Substitutions in a minibinder against a PA2169 family protein

The starting design was a 90-residue helical minibinder that lay with its third helix against the target, a PA2169 family four-helix-bundle protein from Fulvivirga. All structures and binding effects described here were predicted by computation, and none was measured experimentally.

Target sequence: MTEKIDNIQTLIKINVEANEGYRTAASCVNDGLLSTFLNNNAIKRKEFAAKLMEKAKLKEVKSGLSSDLHKVWMEIKSAPKKFNGKAVLEECEKGEKHALKEYDKVLSGKDFPKDLADILEIQKREIKSNLEEISSLKKEQKEEDANRNRETPVP

Starting design: QKISEEELETVRKNAKEVGRLAYRIERGGSDDYPEAAKRARELFDLLLKNKEAFAKAGNGASYYEALRIVTRLLLRLRRRRRRRRRRRRR

The predicted pose of the binder on its target:
Amino acid sequence: MTEKIDNIQTLIKINVEANEGYRTAASCVNDGLLSTFLNNNAIKRKEFAAKLMEKAKLKEVKSGLSSDLHKVWMEIKSAPKKFNGKAVLEECEKGEKHALKEYDKVLSGKDFPKDLADILEIQKREIKSNLEEISSLKKEQKEEDANRNRETPVP
Amino acid sequence: QKISEEELETVRKNAKEVGRLAYRIERGGSDDYPEAAKRARELFDLLLKNKEAFAKAGNGASYYEALRIVTRLLLRLRRRRRRRRRRRRR
Repeated sequence: MTEKIDNIQTLIKINVEANEGYRTAASCVNDGLLSTFLNNNAIKRKEFAAKLMEKAKLKEVKSGLSSDLHKVWMEIKSAPKKFNGKAVLEECEKGEKHALKEYDKVLSGKDFPKDLADILEIQKREIKSNLEEISSLKKEQKEEDANRNRETPVP
Repeated sequence: QKISEEELETVRKNAKEVGRLAYRIERGGSDDYPEAAKRARELFDLLLKNKEAFAKAGNGASYYEALRIVTRLLLRLRRRRRRRRRRRRR
């Protein structure tokens, strides 16, 4: 009983942190299309948190980045936006991988209610799809950065 | 500004078409979908221009779903164009 509630609260917290992380990430990039993608992710993770709070009959979970995560974003913000794209995507990728591990941990528990497990499987599938997109965007950013260095005009 | 019911239906139809094209491109369709890129940019601009009107009409969920689909398509098309440009310049 208590362990199941703690597990859902952990996933709620992860999604609240992802919402704040994605909103911050969107403000850190100078690429409007990428910024829109990151904001869309923030909205989706807020919806995930709200769904879990509804099923767990929780009223609110205090939002807030951990102090470690806050420091990481402050360092990214301090760099010129021209160079932030890769760092932003790397941090988002780390967050998505962490979330997937926590979803798997909760889903591996026995005697888990079926309707809640179905919700977690849907959310996990969407996070996994989003991680694949983020990984592709990160690879493209690395290739564009390398190409820009070769094309940086001497003339 | 208020968006008409006709404009809302046009956005929904365009979002479905954009989603269908994104699916075909993702499955390894032709690299040359200039029509898909033009349609996706038009839909993207239409959604951003009318954000507040969509919120007032009570279609906020549909708005963000369409925006999510078209944004991912535009990013994928941009990746394809950049890879092709890099291959040509080698």

Binder Y64 rested on target I43, and binder L67 on T36 and N40. Further along the helix, T71, R72, L74 and L75, together with F44 from the second helix, covered a largely nonpolar target patch around L33, F37 and L137. Binder R76, R78, R79, R82, R85 and R86 formed salt bridges with the target's acidic D31, E133, E140, E143 and E144. Substitutions below always refer to the binder, and each variant was built on and compared with the current lead, initially the starting design.

Round 1. D32L+R78Q+R82K was expected to reduce affinity greatly. Binder R78 had paired with target D31, whereas the neutral glutamine only grazed D31 and L33. Lysine at 82 kept the charge but not the arginine's contacts with target E140 and E144, and binder R86 also let go of E140 and E143. Position 32 had no lasting contact in either form, so weaker charge pairing was the likely cause.

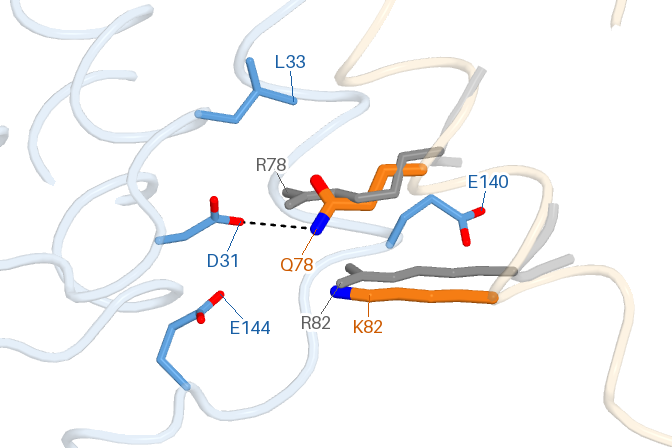
R82K and R78Q near target D31, L33, E140 and E144, with old side chains in gray, new ones in orange and target residues in blue. Only one of the repeated predictions is pictured each time, with dashes for its possible hydrogen bonds; some don't hold up in repeat predictions, and the text doesn't count them.

Round 2. With F44R+R68D+R79M, computed binding went down sharply, and no reliable pose emerged. Binder F44 had rested on target L33, R68 had brushed N40, K44 and E126, and R79 had bridged to E133. Bringing a charge beside the nonpolar L33 may have been costly, but the three effects could not be separated.

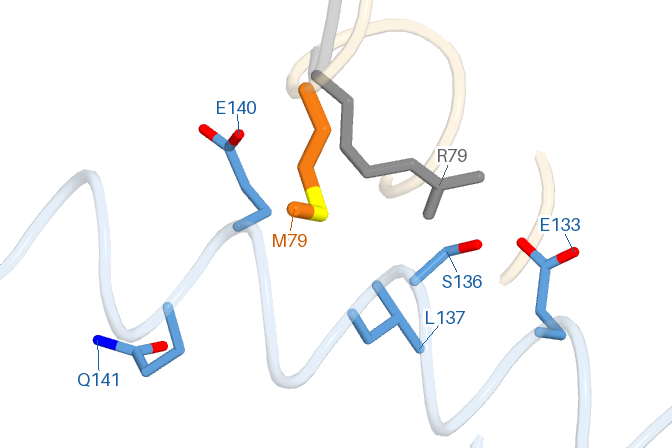
R79M overlaid on the earlier design's pose, near target E133, S136, L137 and E140.

Round 3. L67I+R82F+R85Y was far inferior by the score. Isoleucine, which branches closer to the backbone, lost the leucine's packing on target T36 and scarcely reached N40. Neither aromatic residue could replace the salt bridges that binder R82 and R85 had made with target E144, and binder R76 and R86 lost bridges too. New packing of binder F44 on target T36 evidently did not compensate.

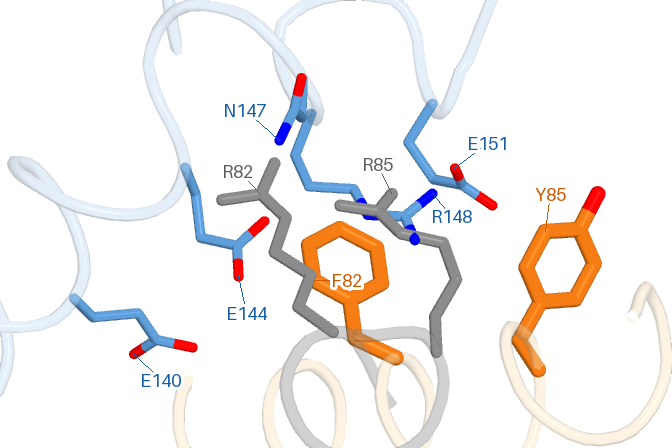
R82F and R85Y near target E140, E144 and N147.

Round 4. L75E+R76F+R79K lowered computed binding steeply and left the complex without a dependable placement. Binder L75 had nestled among target L33, F37 and L137, where a carboxylate would probably pay heavily for shedding water. Phenylalanine at 76 also removed a charged partner of target E133, while lysine at 79 preserved the charge of another.

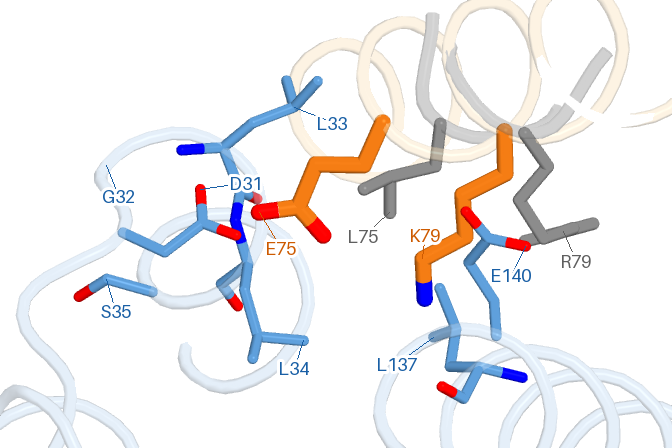
L75E and R79K overlaid on the earlier design's pose, near target L33, L34, L137 and E140.

Round 5. E65R+L74Q+L75N was likewise expected to reduce affinity severely, and its binding mode was uncertain. Binder E65 had only skimmed target K44, but both leucines had covered target L33. Their replacement by amides suggested that even uncharged polar groups suited this patch poorly.

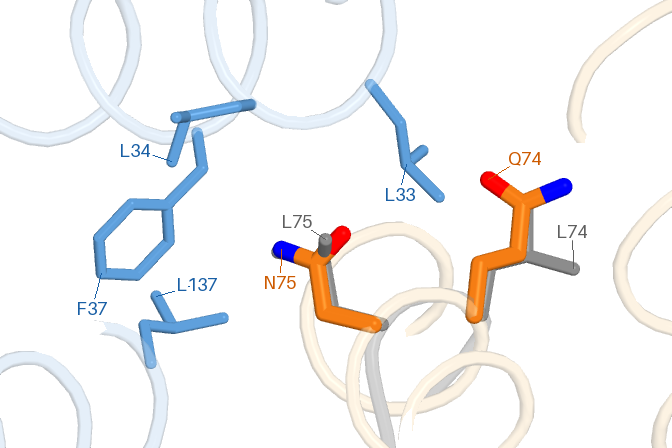
L75N and L74Q overlaid on the earlier design's pose, near target L33, L34, F37 and L137.

Round 6. For F44R+R68E+R79K, computed binding again fell a long way, with no trustworthy pose. The variant resembled that of round 2 but retained a positive charge at 79, which was not enough to rescue it. The shared exchange of F44 for arginine beside target L33 remained a suspect, although it was never tested alone.

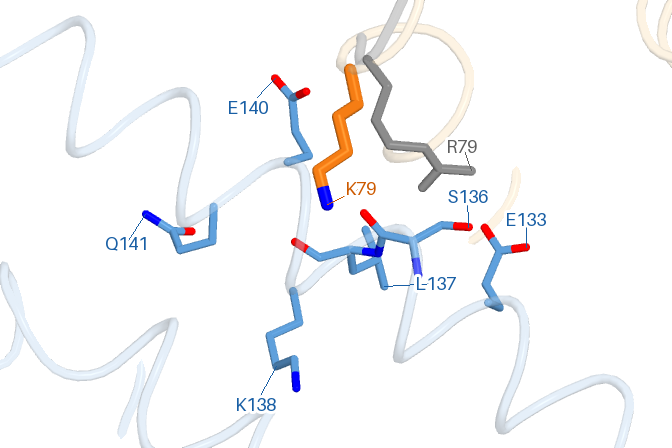
R79K overlaid on the earlier design's pose, near target E133, S136, L137 and E140.

Round 7. L75A+R79A+R82K proved much inferior by the score and could not be placed with confidence. Alanine at 75 was nonpolar but presumably too short to span target L33, F37 and L137. The other substitutions removed arginines that had engaged target E133, E140 and E144.

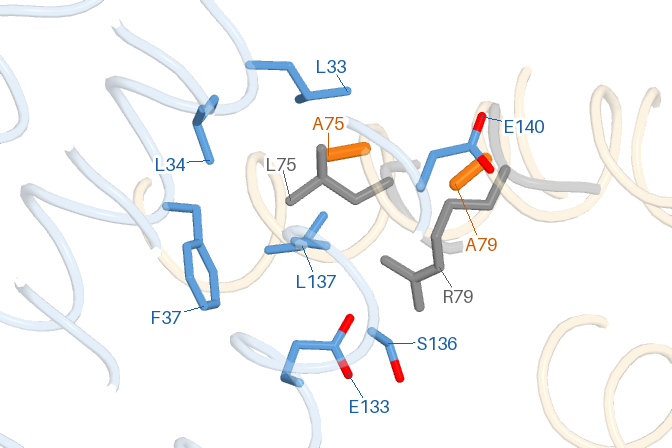
L75A and R79A overlaid on the earlier design's pose, near target L33, F37, E133, L137 and E140.

Round 8. D32L+G60T+R79A was expected to enhance affinity and became the current lead. Binder A79 still packed against target E140 but gave up the arginine's bridge to E133 and its contact with S136. Positions 32 and 60 made no persistent target contact before or after, so the contacts did not explain the gain. R79 was evidently dispensable, which shifted suspicion for round 7 toward L75A and R82K.

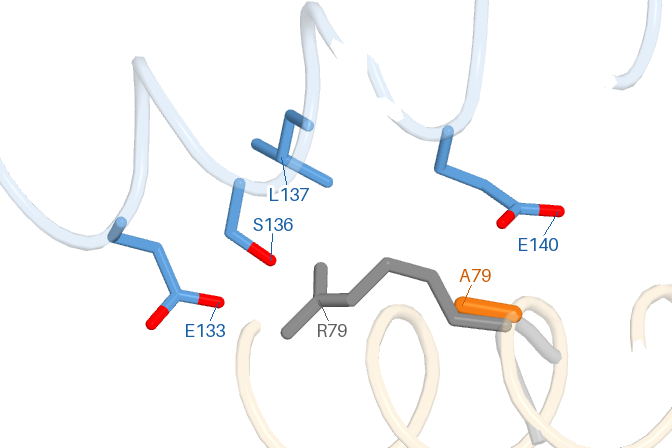
R79A near target E133, S136, L137 and E140.

Round 9. Computed binding went up with L48F+A57G+N59Q, and all three substitutions were carried forward. None of these positions, in the binder's second and third helices, held a steady contact with the target in either design. An effect on the binder's own packing was possible, but the interface offered no explanation.

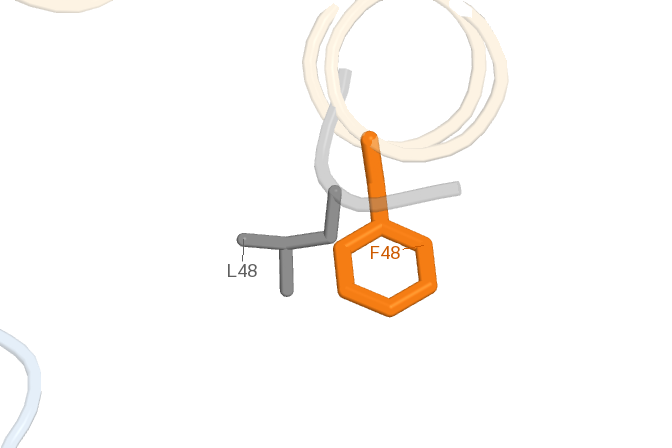
L48F, with no target residue close enough to be drawn.

Round 10. L46F+R68D+R87A was superior by the score and took over as the current lead. In the preceding lead, binder R68 had sat close to the like charge of target K44. Aspartate turned this into a salt bridge and also packed on target N40. Binder T71 gained contact with target L33, although binder R72 now lay near K44. Positions 46 and 87 stayed off the interface, making the charge reversal the most plausible contributor, though an unproven one. The same R68D had accompanied the decline in round 2, showing how other substitutions could obscure its effect.

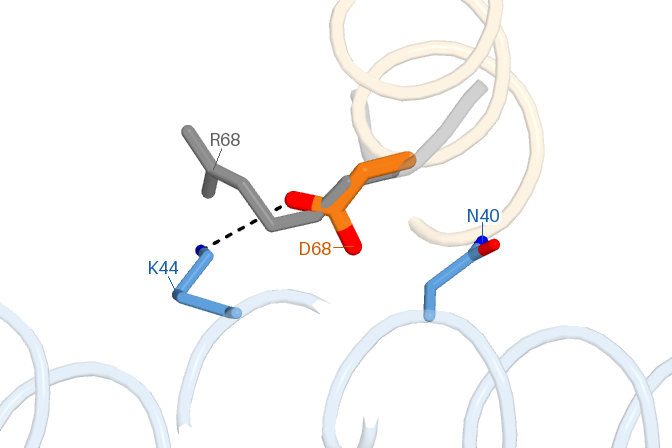
R68D beside target N40 and K44.

Round 11. F44W+R76L+R89L left computed binding essentially unchanged and was not adopted. Tryptophan packed on target L33, which binder F44 by then only grazed, while leucine at 76 forfeited the bridge to target E133. Position 89 remained marginal near target N147, and binder E26 came close to the like-charged E133. Gains and losses may have cancelled, or each may have been small.

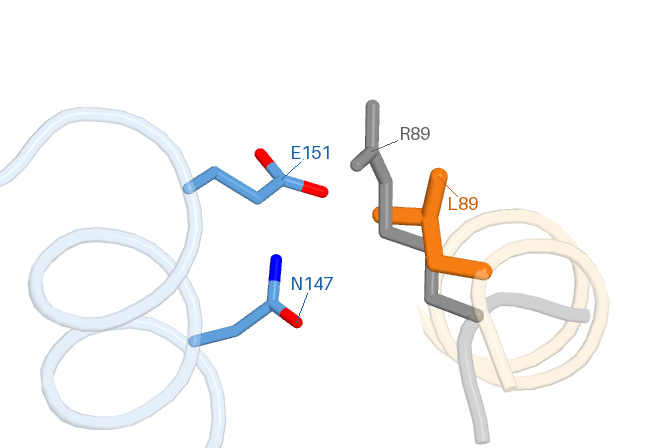
R89L near target N147 and E151.

Round 12. Y64L+D68K+L75A was expected to reduce affinity by a wide margin and yielded no credible pose. It removed the binder's aromatic ring from target I43, put a positive charge back opposite target K44, and again shortened the side chain facing L33, F37 and L137. Any of these could have contributed.

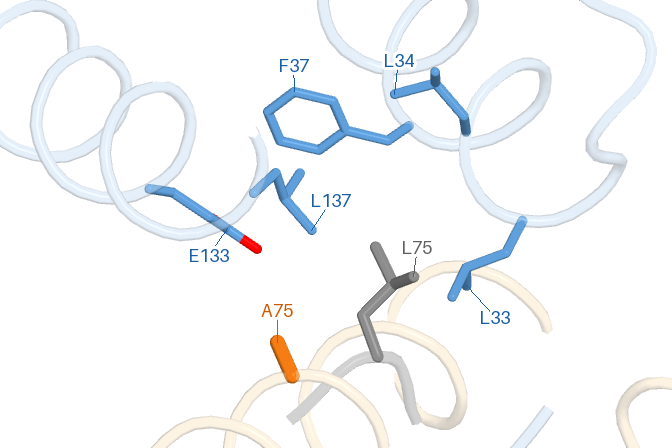
L75A near target L33, L34, F37 and L137.

Round 13. With L75P+R76Q+R89E, computed binding dropped heavily and the pose was again unresolved. Proline removed the leucine's packing and, lacking a backbone NH, probably disturbed the binding helix. Glutamine could not keep the salt bridge to target E133, and glutamate at 89 added negative charge near target E151. Since round 11 had tolerated losing both arginines, proline was the likeliest cause.

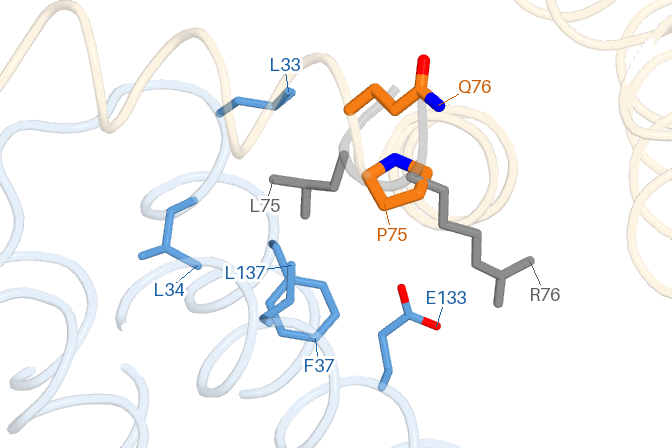
L75P and R76Q overlaid on the earlier design's pose, near target L33, F37, E133 and L137.

Round 14. F44M+L67F+R86M was greatly inferior by the score. Binder R86 had bridged to target E140 and E144 and packed on E143 and N147, whereas methionine kept only N147. Binder M44 lost the faint contact with target L33. Phenylalanine at 67 still covered target T36 and N40, but binder T71 exchanged its packing on L33 for a hydrogen bond to N40.

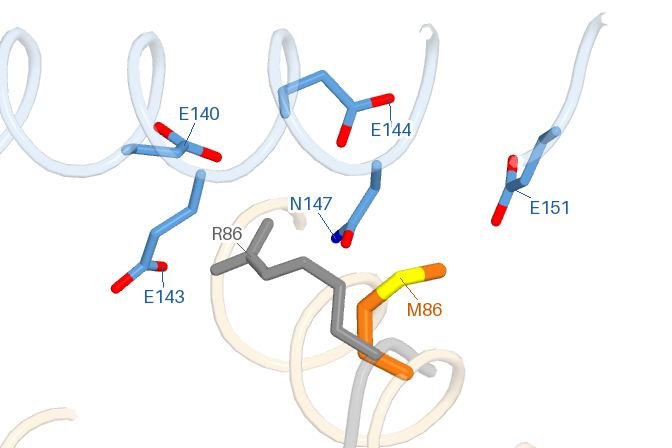
R86M near target E140, E143, E144 and N147.

Round 15. L67F+A79I+R90M was expected to reduce affinity, and the current lead was retained. Binder F67 packed on target T36 but no longer on N40, and T71 made the same exchange as in round 14, suggesting that the larger ring altered how the helix sat. Isoleucine at 79 kept the contact with target E140, and methionine at 90 removed a like-charge approach to target R150. The milder decline hinted that losing R86, or perhaps F44, had added to the cost in round 14.

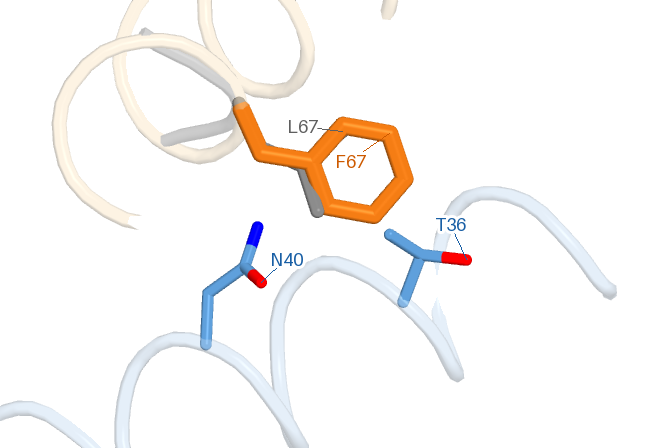
L67F beside target T36 and N40.

The best design overall was that of round 10, which carried D32L+L46F+L48F+A57G+N59Q+G60T+R68D+R79A+R87A. Its interface was predicted with confidence, and its computed binding was far above that of the start.

Final design: QKISEEELETVRKNAKEVGRLAYRIERGGSDLYPEAAKRARELFDFLFKNKEAFAKGGQTASYYEALDIVTRLLLRLRARRRRRRRARRR

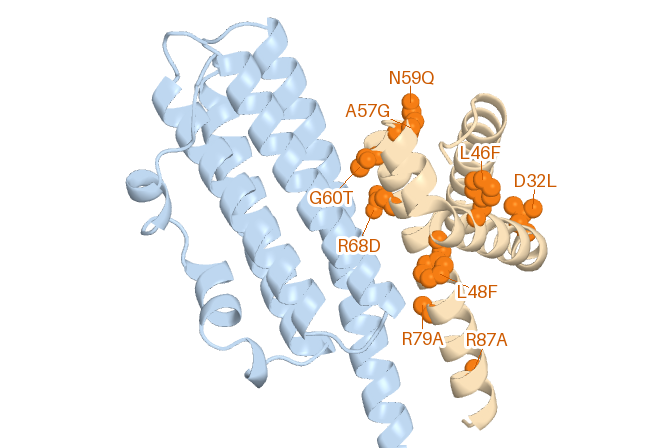
The whole final complex, with the target in pale blue, the binder in pale orange and side chains that differ from the start as orange spheres.

Although no substitution was tested alone, the predictions favored a helix presenting a nonpolar centre with matched charges on either side. At the centre, they favored leucine at binder position 75 against target L33, F37 and L137, supported by T71 and L74, with leucine at 67 on target T36 and N40. On one side, the best design placed Y64 on target I43 and aspartate at 68 opposite K44. On the other, arginines at 78, 82 and 86 were favored against target D31 and the acidic stretch from E140 to E144. Alanine sufficed at 79, the bridge from 76 appeared less important, and 44 accommodated either phenylalanine or tryptophan. The predictions argued against charged, polar, small or helix-breaking residues at 75, isoleucine or phenylalanine at 67, arginine at 44, a positive charge at 68, and replacing R82, even with lysine.